The target is a DUF7662 domain-containing protein from Alphaproteobacteria: MSREALMRDAARRGKYAPLYRHLDQMRGDEWATTFRELEQILGFRLPNSARLYRPWWANDVKSGHSQSMAWSMAGWKTGNVDLDAETLEFRRDKR

The starting design is an 89-residue minibinder: PSSISDLSSEDREELRRLMRAAAEAVERGSPEERRRAVLRFLDKVSELFGIKFSERGKERLIEGMADDIEFLYGLLESPPESAREYAAQ

In silico complex, binder last:
Amino acid sequence: MSREALMRDAARRGKYAPLYRHLDQMRGDEWATTFRELEQILGFRLPNSARLYRPWWANDVKSGHSQSMAWSMAGWKTGNVDLDAETLEFRRDKR
Amino acid sequence: PSSISDLSSEDREELRRLMRAAAEAVERGSPEERRRAVLRFLDKVSELFGIKFSERGKERLIEGMADDIEFLYGLLESPPESAREYAAQ
Repeated sequence: MSREALMRDAARRGKYAPLYRHLDQMRGDEWATTFRELEQILGFRLPNSARLYRPWWANDVKSGHSQSMAWSMAGWKTGNVDLDAETLEFRRDKR
Repeated sequence: PSSISDLSSEDREELRRLMRAAAEAVERGSPEERRRAVLRFLDKVSELFGIKFSERGKERLIEGMADDIEFLYGLLESPPESAREYAAQ
């Protein structure tokens, strides 16, 4: 199994799988959302690091962070993260 | 060592064990258990990587979620600058 296939499989089975599934089913190329809406989709509270450390939202999959694996393997990237407003955008990765 | 991949098998296994114990303790442990387990994990990170945690950073992790512990562990798979920046917050 390729590394990418393993990462996608991990994203589909990880803690952030509900976000993976939500993004995988979405239409359109952009989605503006809030931390609260994400928590509703996830079914659990975002960790403190998500609210306090902006790089938690980075699109880096090399570190193996389950959150970034979830949106990246679904084909999306984060952007315009605003920790004070608790908002962000997801945009489809260039195909 | 610059990342977990540079550690001996023994050190890597022990660090992972301490990480899992801390993550479990913050979810299911008493206040004393979570403090002890988290501090044990952070002390080991400091020992292996030379990273210093601010007092605020330690308390944040003690009072946080398992995901916060796991996130720190994941930063150690990457360049150490990220882990040092995180630890200082």

The site on the target includes the helical residues N48, S49, L52, P55, W56 and Q67, and the loop residues K15, Y16, R45, L46, P47, Y53, S63 and H65. All structures here are models, and their effects on binding are predicted rather than measured.

Q: In round 1, S78D replaces a binder loop serine that hydrogen-bonds to target S63. How does it compare with the starting design?

A: It probably matches it in predicted binding, and is not kept. The aspartate retains the bond but sits near target D60, whose like charge may offset any benefit.

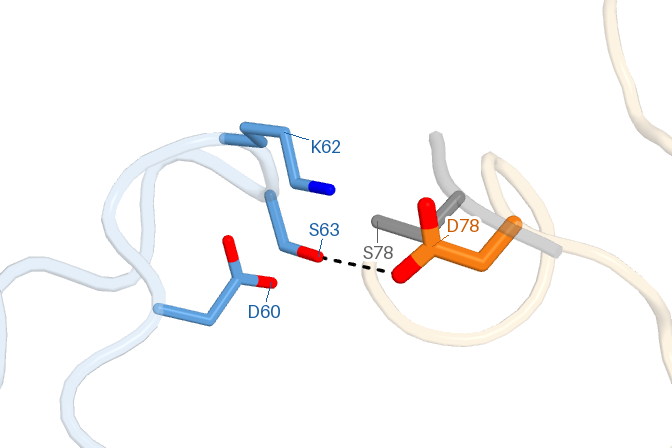
S78D beside target D60, K62 and S63, with the old side chain gray, the new one orange and target residues blue. Each close-up shows one of several predicted models, with close polar atoms joined by dashes; the text follows the consensus of the predictions, so the two can differ.

Q: In round 2, G57M replaces a glycine in binder helix 3 that has no steady target contact. Does this favour binding or disfavour it?

A: It is predicted to favour it, and is carried forward. Methionine makes no lasting contact either, so the contacts do not explain the gain. Replacing a flexible glycine may steady the helix.

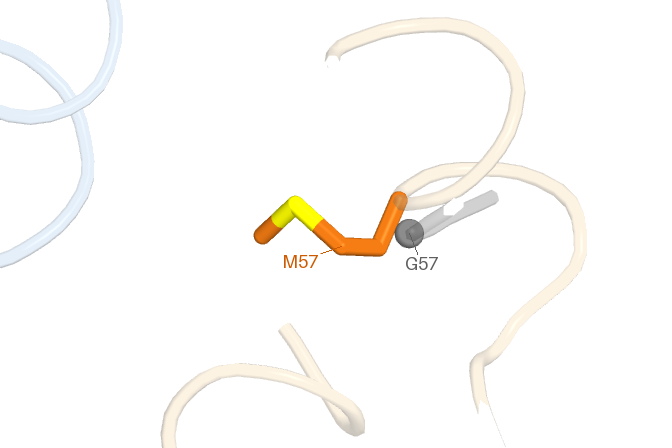
G57M, with no target residue close enough to draw.

Q: Binder D68, in helix 4, lies against target P47 and N48 and hydrogen-bonds to the S49 side chain and the backbone of N48 and S49. What is the outcome of D68Q in round 3?

A: A large predicted reduction, so D68 stays. The variant cannot be placed confidently on the target. A short, charged carboxylate suits backbone NH groups near the start of a helix, and the longer, neutral glutamine probably cannot fill that role.

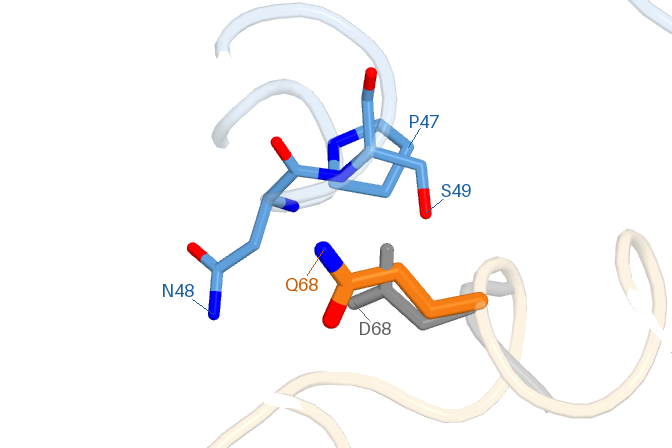
D68Q laid onto the earlier design's pose, beside target P47, N48 and S49.

Q: Round 4 combines R60W, D68R and L75F. Binder R60 rests on target L52, D68 bonds to target N48 and S49, and L75 grazes target Y53 and H65. Is the effect enhancing, neutral or detrimental?

A: Strongly detrimental to predicted affinity, and the set is dropped. No reliable pose emerges. Reversing the charge at position 68 is a likely cause, though the two new aromatic rings may contribute.

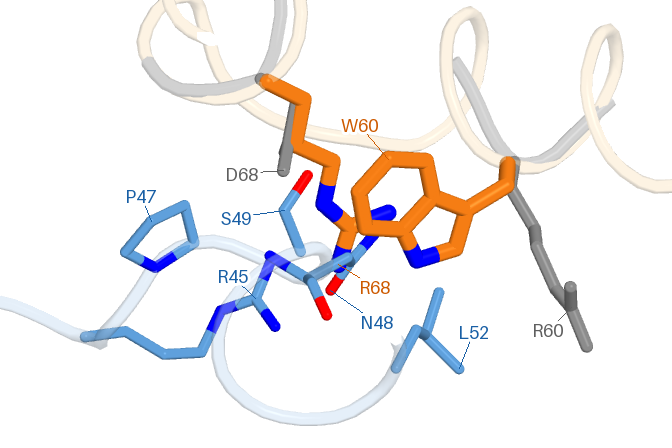
D68R and R60W laid onto the earlier design's pose, beside target R45, P47, N48, S49 and L52.

Q: Round 5 brings E63Q, E85Y and Q89E. Binder E63 brushes target N48, while E85 hydrogen-bonds to target Y53 and Q89 lies against that tyrosine. Is binding helped, harmed or unchanged?

A: Predicted binding suffers badly, and none is kept. Q63 still brushes target N48, but Y85 only grazes target Y53, and E89 only grazes L52 and Y53. The looser hold on Y53 probably outweighs a new bond from the binder's F71 backbone to target H65.

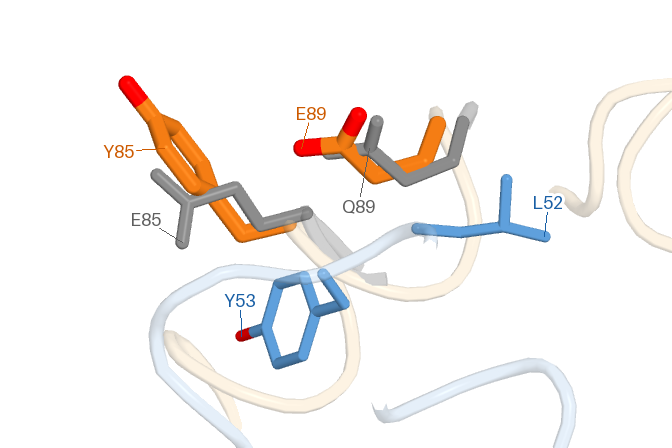
Q89E and E85Y beside target L52 and Y53.

Q: Round 6 tries D68R, S82E and E85D. Binder D68 bonds to target N48 and S49, while E85 and the backbone of S82 bond to target Y53. How does this compare with the best design so far?

A: It is predicted to fall far short, and is discarded. Its placement on the target is uncertain. Losing D68 is again the main suspect, though shortening E85 could also matter.

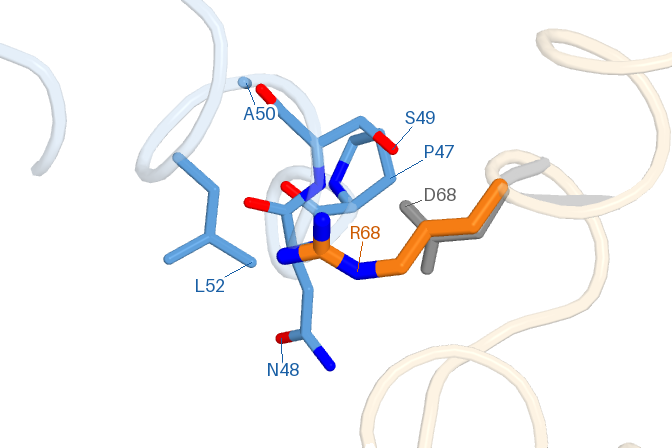
D68R laid onto the earlier design's pose, beside target P47, N48, S49, A50 and L52.

Q: In round 7, S8P changes a binder loop serine with no lasting target contact. Does it favour binding or disfavour it?

A: Neither, the prediction suggests, so serine stays. Proline does not engage the target either, and the loop seems to tolerate its rigidity.

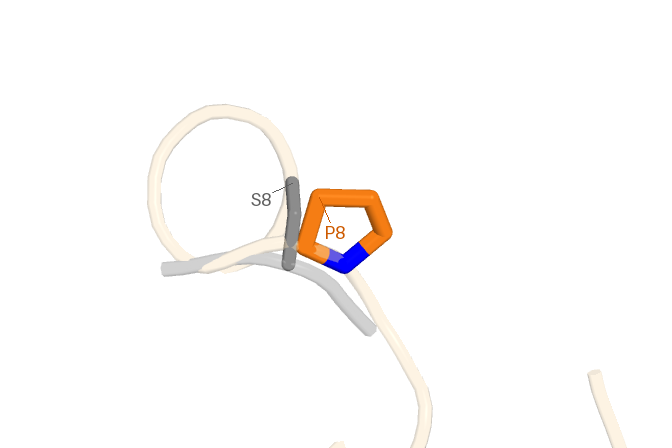
S8P, with no target residue within drawing range.

Q: Round 8 combines S5A, M65Q and S82E. Binder S5 has no steady contact, M65 rests on target P47 from a loop, and the S82 backbone bonds to target Y53. What is the binding outcome?

A: A predicted improvement, and all three are carried forward. Q65 still rests on target P47 and adds hydrogen bonds to K15 and the backbone of R45 and L46. A5 stays off the interface, and E82 keeps the backbone bond. Elsewhere, the binder's R60 backbone gains a bond to target N48, while E85 loses its bond to target Y53. Glutamine's amide both donates and accepts hydrogen bonds, which plausibly suits this target loop, but M65Q is not tested alone.

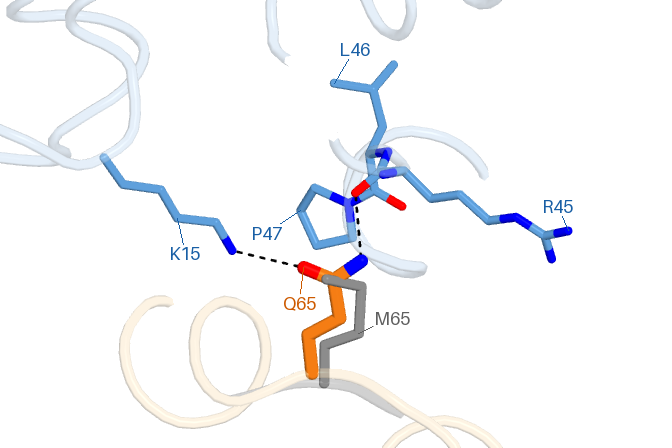
M65Q beside target K15, R45, L46 and P47.

Q: In round 9, P79N replaces a binder loop proline that has no steady target contact. Is it enhancing, neutral or detrimental?

A: Detrimental to predicted binding, so proline stays. N79 makes no steady contact itself. Binder S78 gains packing and a bond with target S63, and E82 bonds to target Y53 through its side chain instead of its backbone. These shifts do not clearly explain the loss.

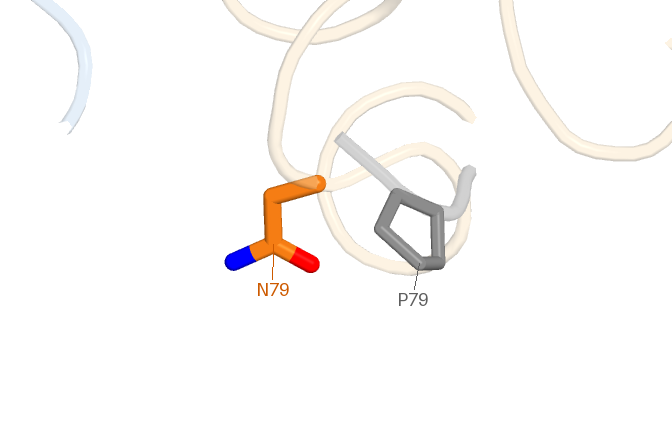
P79N, with no target residue near enough to show.

Q: Round 10 brings E13R, E81A and Q89L. Binder E13 and E81, in helices 1 and 5, have no lasting contacts, while the terminal Q89 lies against target Y53. Is binding helped, harmed or unchanged?

A: Predicted binding improves, and all three are kept. L89 packs against both L52 and Y53 of the target, while R13 and A81 stay off the interface. Binder F71 now also meets target S49, and E85 packs against target Y53 and regains its bond there. Leucine probably suits this nonpolar patch, though the charge changes from the other two substitutions may share the credit.

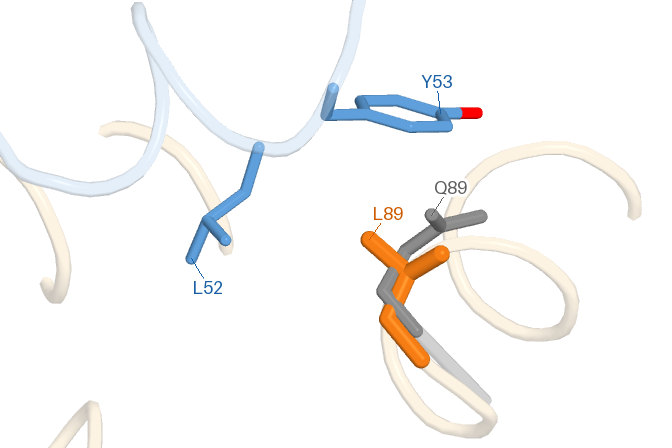
Q89L beside target L52 and Y53.

Q: Round 11 applies P79N to the updated binder, where the proline still has no steady target contact. How does it compare with the best design so far?

A: It probably matches it in predicted binding, and is not adopted. N79 remains off the interface, while binder S78 and E82 gain packing against target S63 and Y53 respectively. The difference from round 9 may reflect the changed surrounding sequence or variation in the predictions.

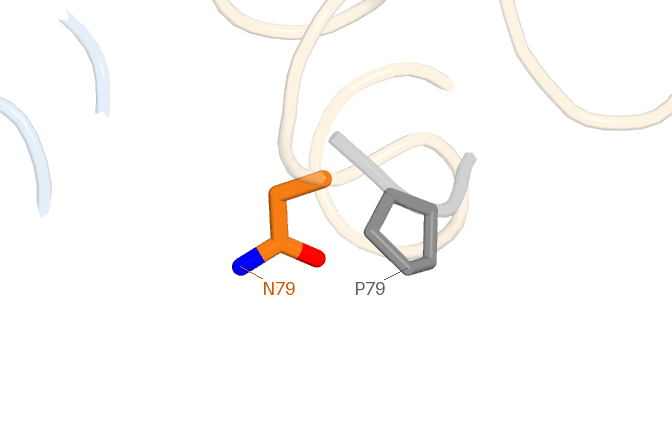
P79N, with no target residue close enough to draw.

Q: Round 12 combines D67A, E82S and Y86L. Binder D67 packs against target K15, Y16 and P47, with a salt bridge to K15 and a hydrogen bond to Y16. The E82 backbone bonds to target Y53, and Y86 lies against target S49 and Y53, bonding to S49. Does the set favour binding or disfavour it?

A: It is predicted to disfavour it strongly, and is dropped. A67 touches only target P47, L86 touches only target Y53, and binder L89 loses target L52. S82 keeps the backbone bond. Removing the polar groups at 67 and 86 is the likely cause, but their shares cannot be separated.

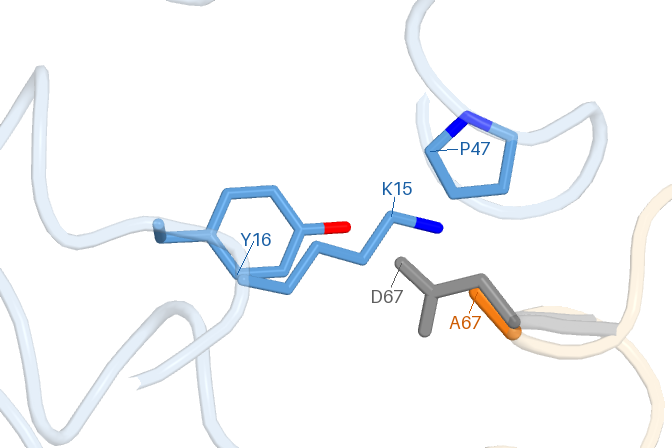
D67A beside target K15, Y16 and P47.

Q: In round 13, S30T alters a binder loop serine with no lasting target contact. What is the binding outcome?

A: No meaningful predicted shift, so serine stays. Threonine also finds no steady partner, and so mild a change off the interface probably matters little.

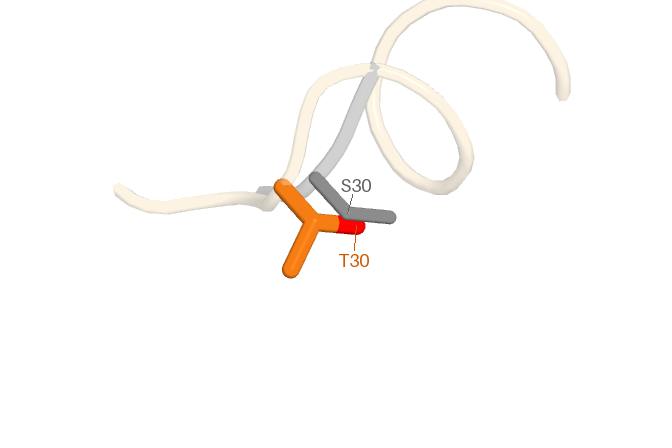
S30T, with no target residue within drawing range.

Q: Round 14 tries Q65V, D67V and D68F. Between them, these binder residues hydrogen-bond to target K15, Y16, R45, L46, N48 and S49, and each touches P47. Is the effect enhancing, neutral or detrimental?

A: Severely detrimental to predicted affinity, and none is kept. The model finds no dependable binding arrangement, probably because nonpolar side chains cannot replace the hydrogen bonds and salt bridge.

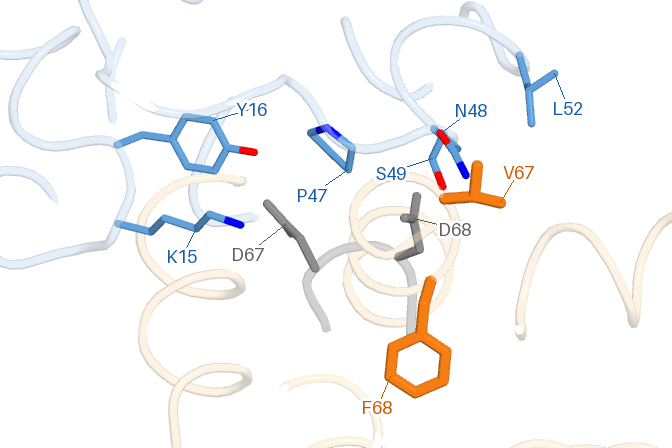
D67V and D68F laid onto the earlier design's pose, beside target K15, Y16, P47, N48, S49 and L52.

Q: Round 15 brings D68E, S78V and L89A. Binder D68 bonds to target N48 and S49, S78 skims target S63, and L89 rests on target L52 and Y53. Is binding helped, harmed or unchanged?

A: Predicted binding suffers greatly, and the set is discarded. The pose is uncertain. Glutamate keeps the charge, so length may matter at position 68, although trimming L89 or changing S78 could also be responsible.

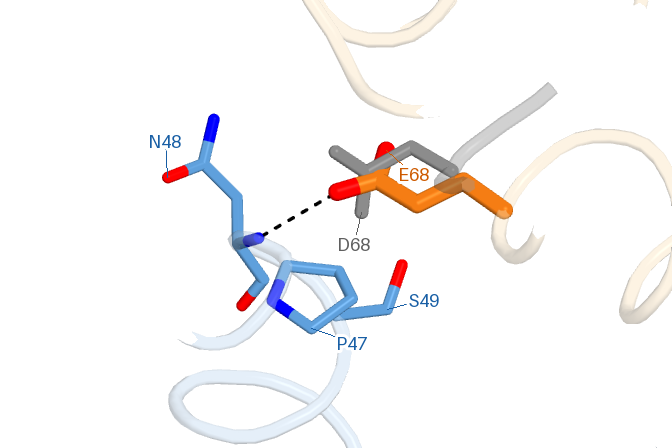
D68E beside target P47, N48 and S49.

Q: Round 16 combines E63N, Q65D and L75I. Binder E63 brushes target N48, Q65 bonds to target K15, R45 and L46 while resting on P47, and L75 grazes target Y53 and H65. How does this compare with the best design so far?

A: It probably underperforms it in predicted binding, and is dropped. D65 only skims target K15 and P47, N63 has no steady contact, and I75 grazes only target H65. Binder D67, D68 and F71 lose packing against target Y16, P47 and S49 respectively. Aspartate is shorter than glutamine and lacks its hydrogen-bond donor, which may explain part of the loss.

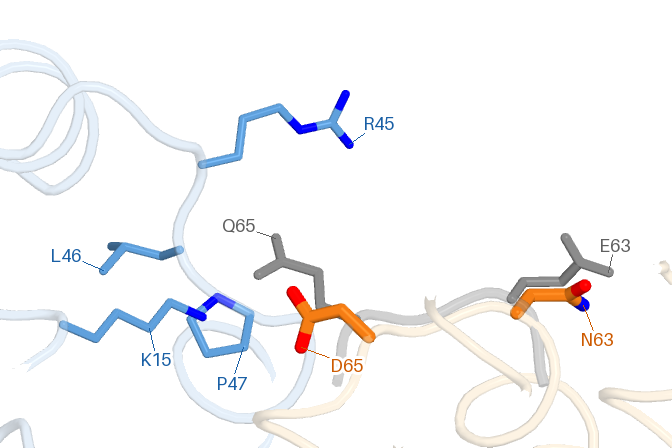
Q65D and E63N beside target K15, R45, L46 and P47.

Q: In round 17, E63Q changes only the glutamate in binder helix 3 that brushes target N48. Does it favour binding or disfavour it?

A: Neither, by the prediction, so E63 stays. Q63 loses the faint contact at little apparent cost, which suggests that the loss in round 5 comes from E85Y, Q89E or both.

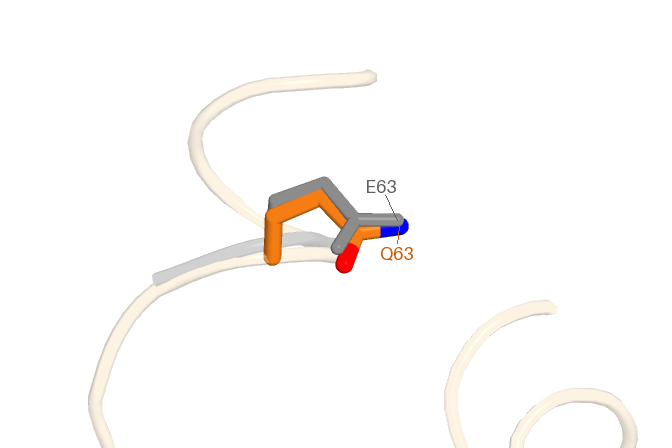
E63Q, with no target residue near enough to show.

The best design overall comes from round 10 and carries S5A, E13R, G57M, M65Q, E81A, S82E and Q89L. It is predicted to bind far better than the start, and its interface is modelled with confidence.

Its sequence is: PSSIADLSSEDRRELRRLMRAAAEAVERGSPEERRRAVLRFLDKVSELFGIKFSERMKERLIEGQADDIEFLYGLLESPPAEAREYAAL

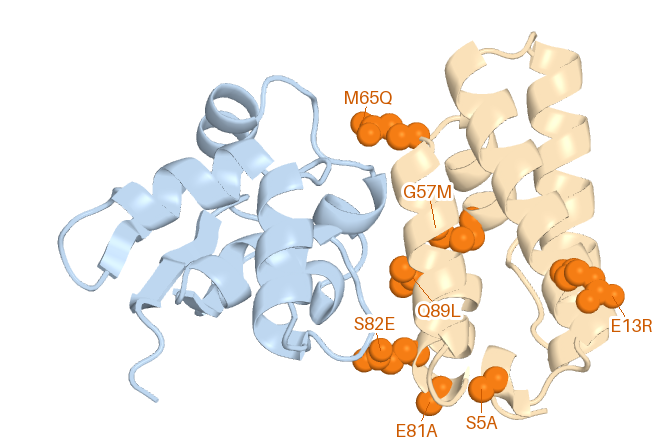
The whole final complex, with the target pale blue, the binder pale orange and side chains that differ from the start as orange spheres.

Q: What does this target want from a binder?

A: The predictions favour a polar cluster around target P47. Aspartate at binder position 68 is the best supported, bonding to target N48 and S49, and every variant that replaces it fares far worse. Beside it, the models favour aspartate at 67 for target K15 and Y16, and glutamine at 65 to reach target K15 and the R45 and L46 backbone.

Around target Y53, they favour packing reinforced by hydrogen bonds. The binder's aromatic F71 meets target S49, Y53, W56 and H65, though it is never varied. Binder Y86 offers a ring and a bond to target S49, E85 and the backbone at 82 bond to target Y53, and the nonpolar L89 joins R60 on target L52. Off the interface, methionine is favoured over glycine at 57.

The predictions argue against lengthening D68 or removing its charge, making the polar cluster nonpolar, putting aspartate at 65, or loosening the hold on target Y53. Most of this evidence comes from combined substitutions, so it supports the two patches more firmly than each side chain within them.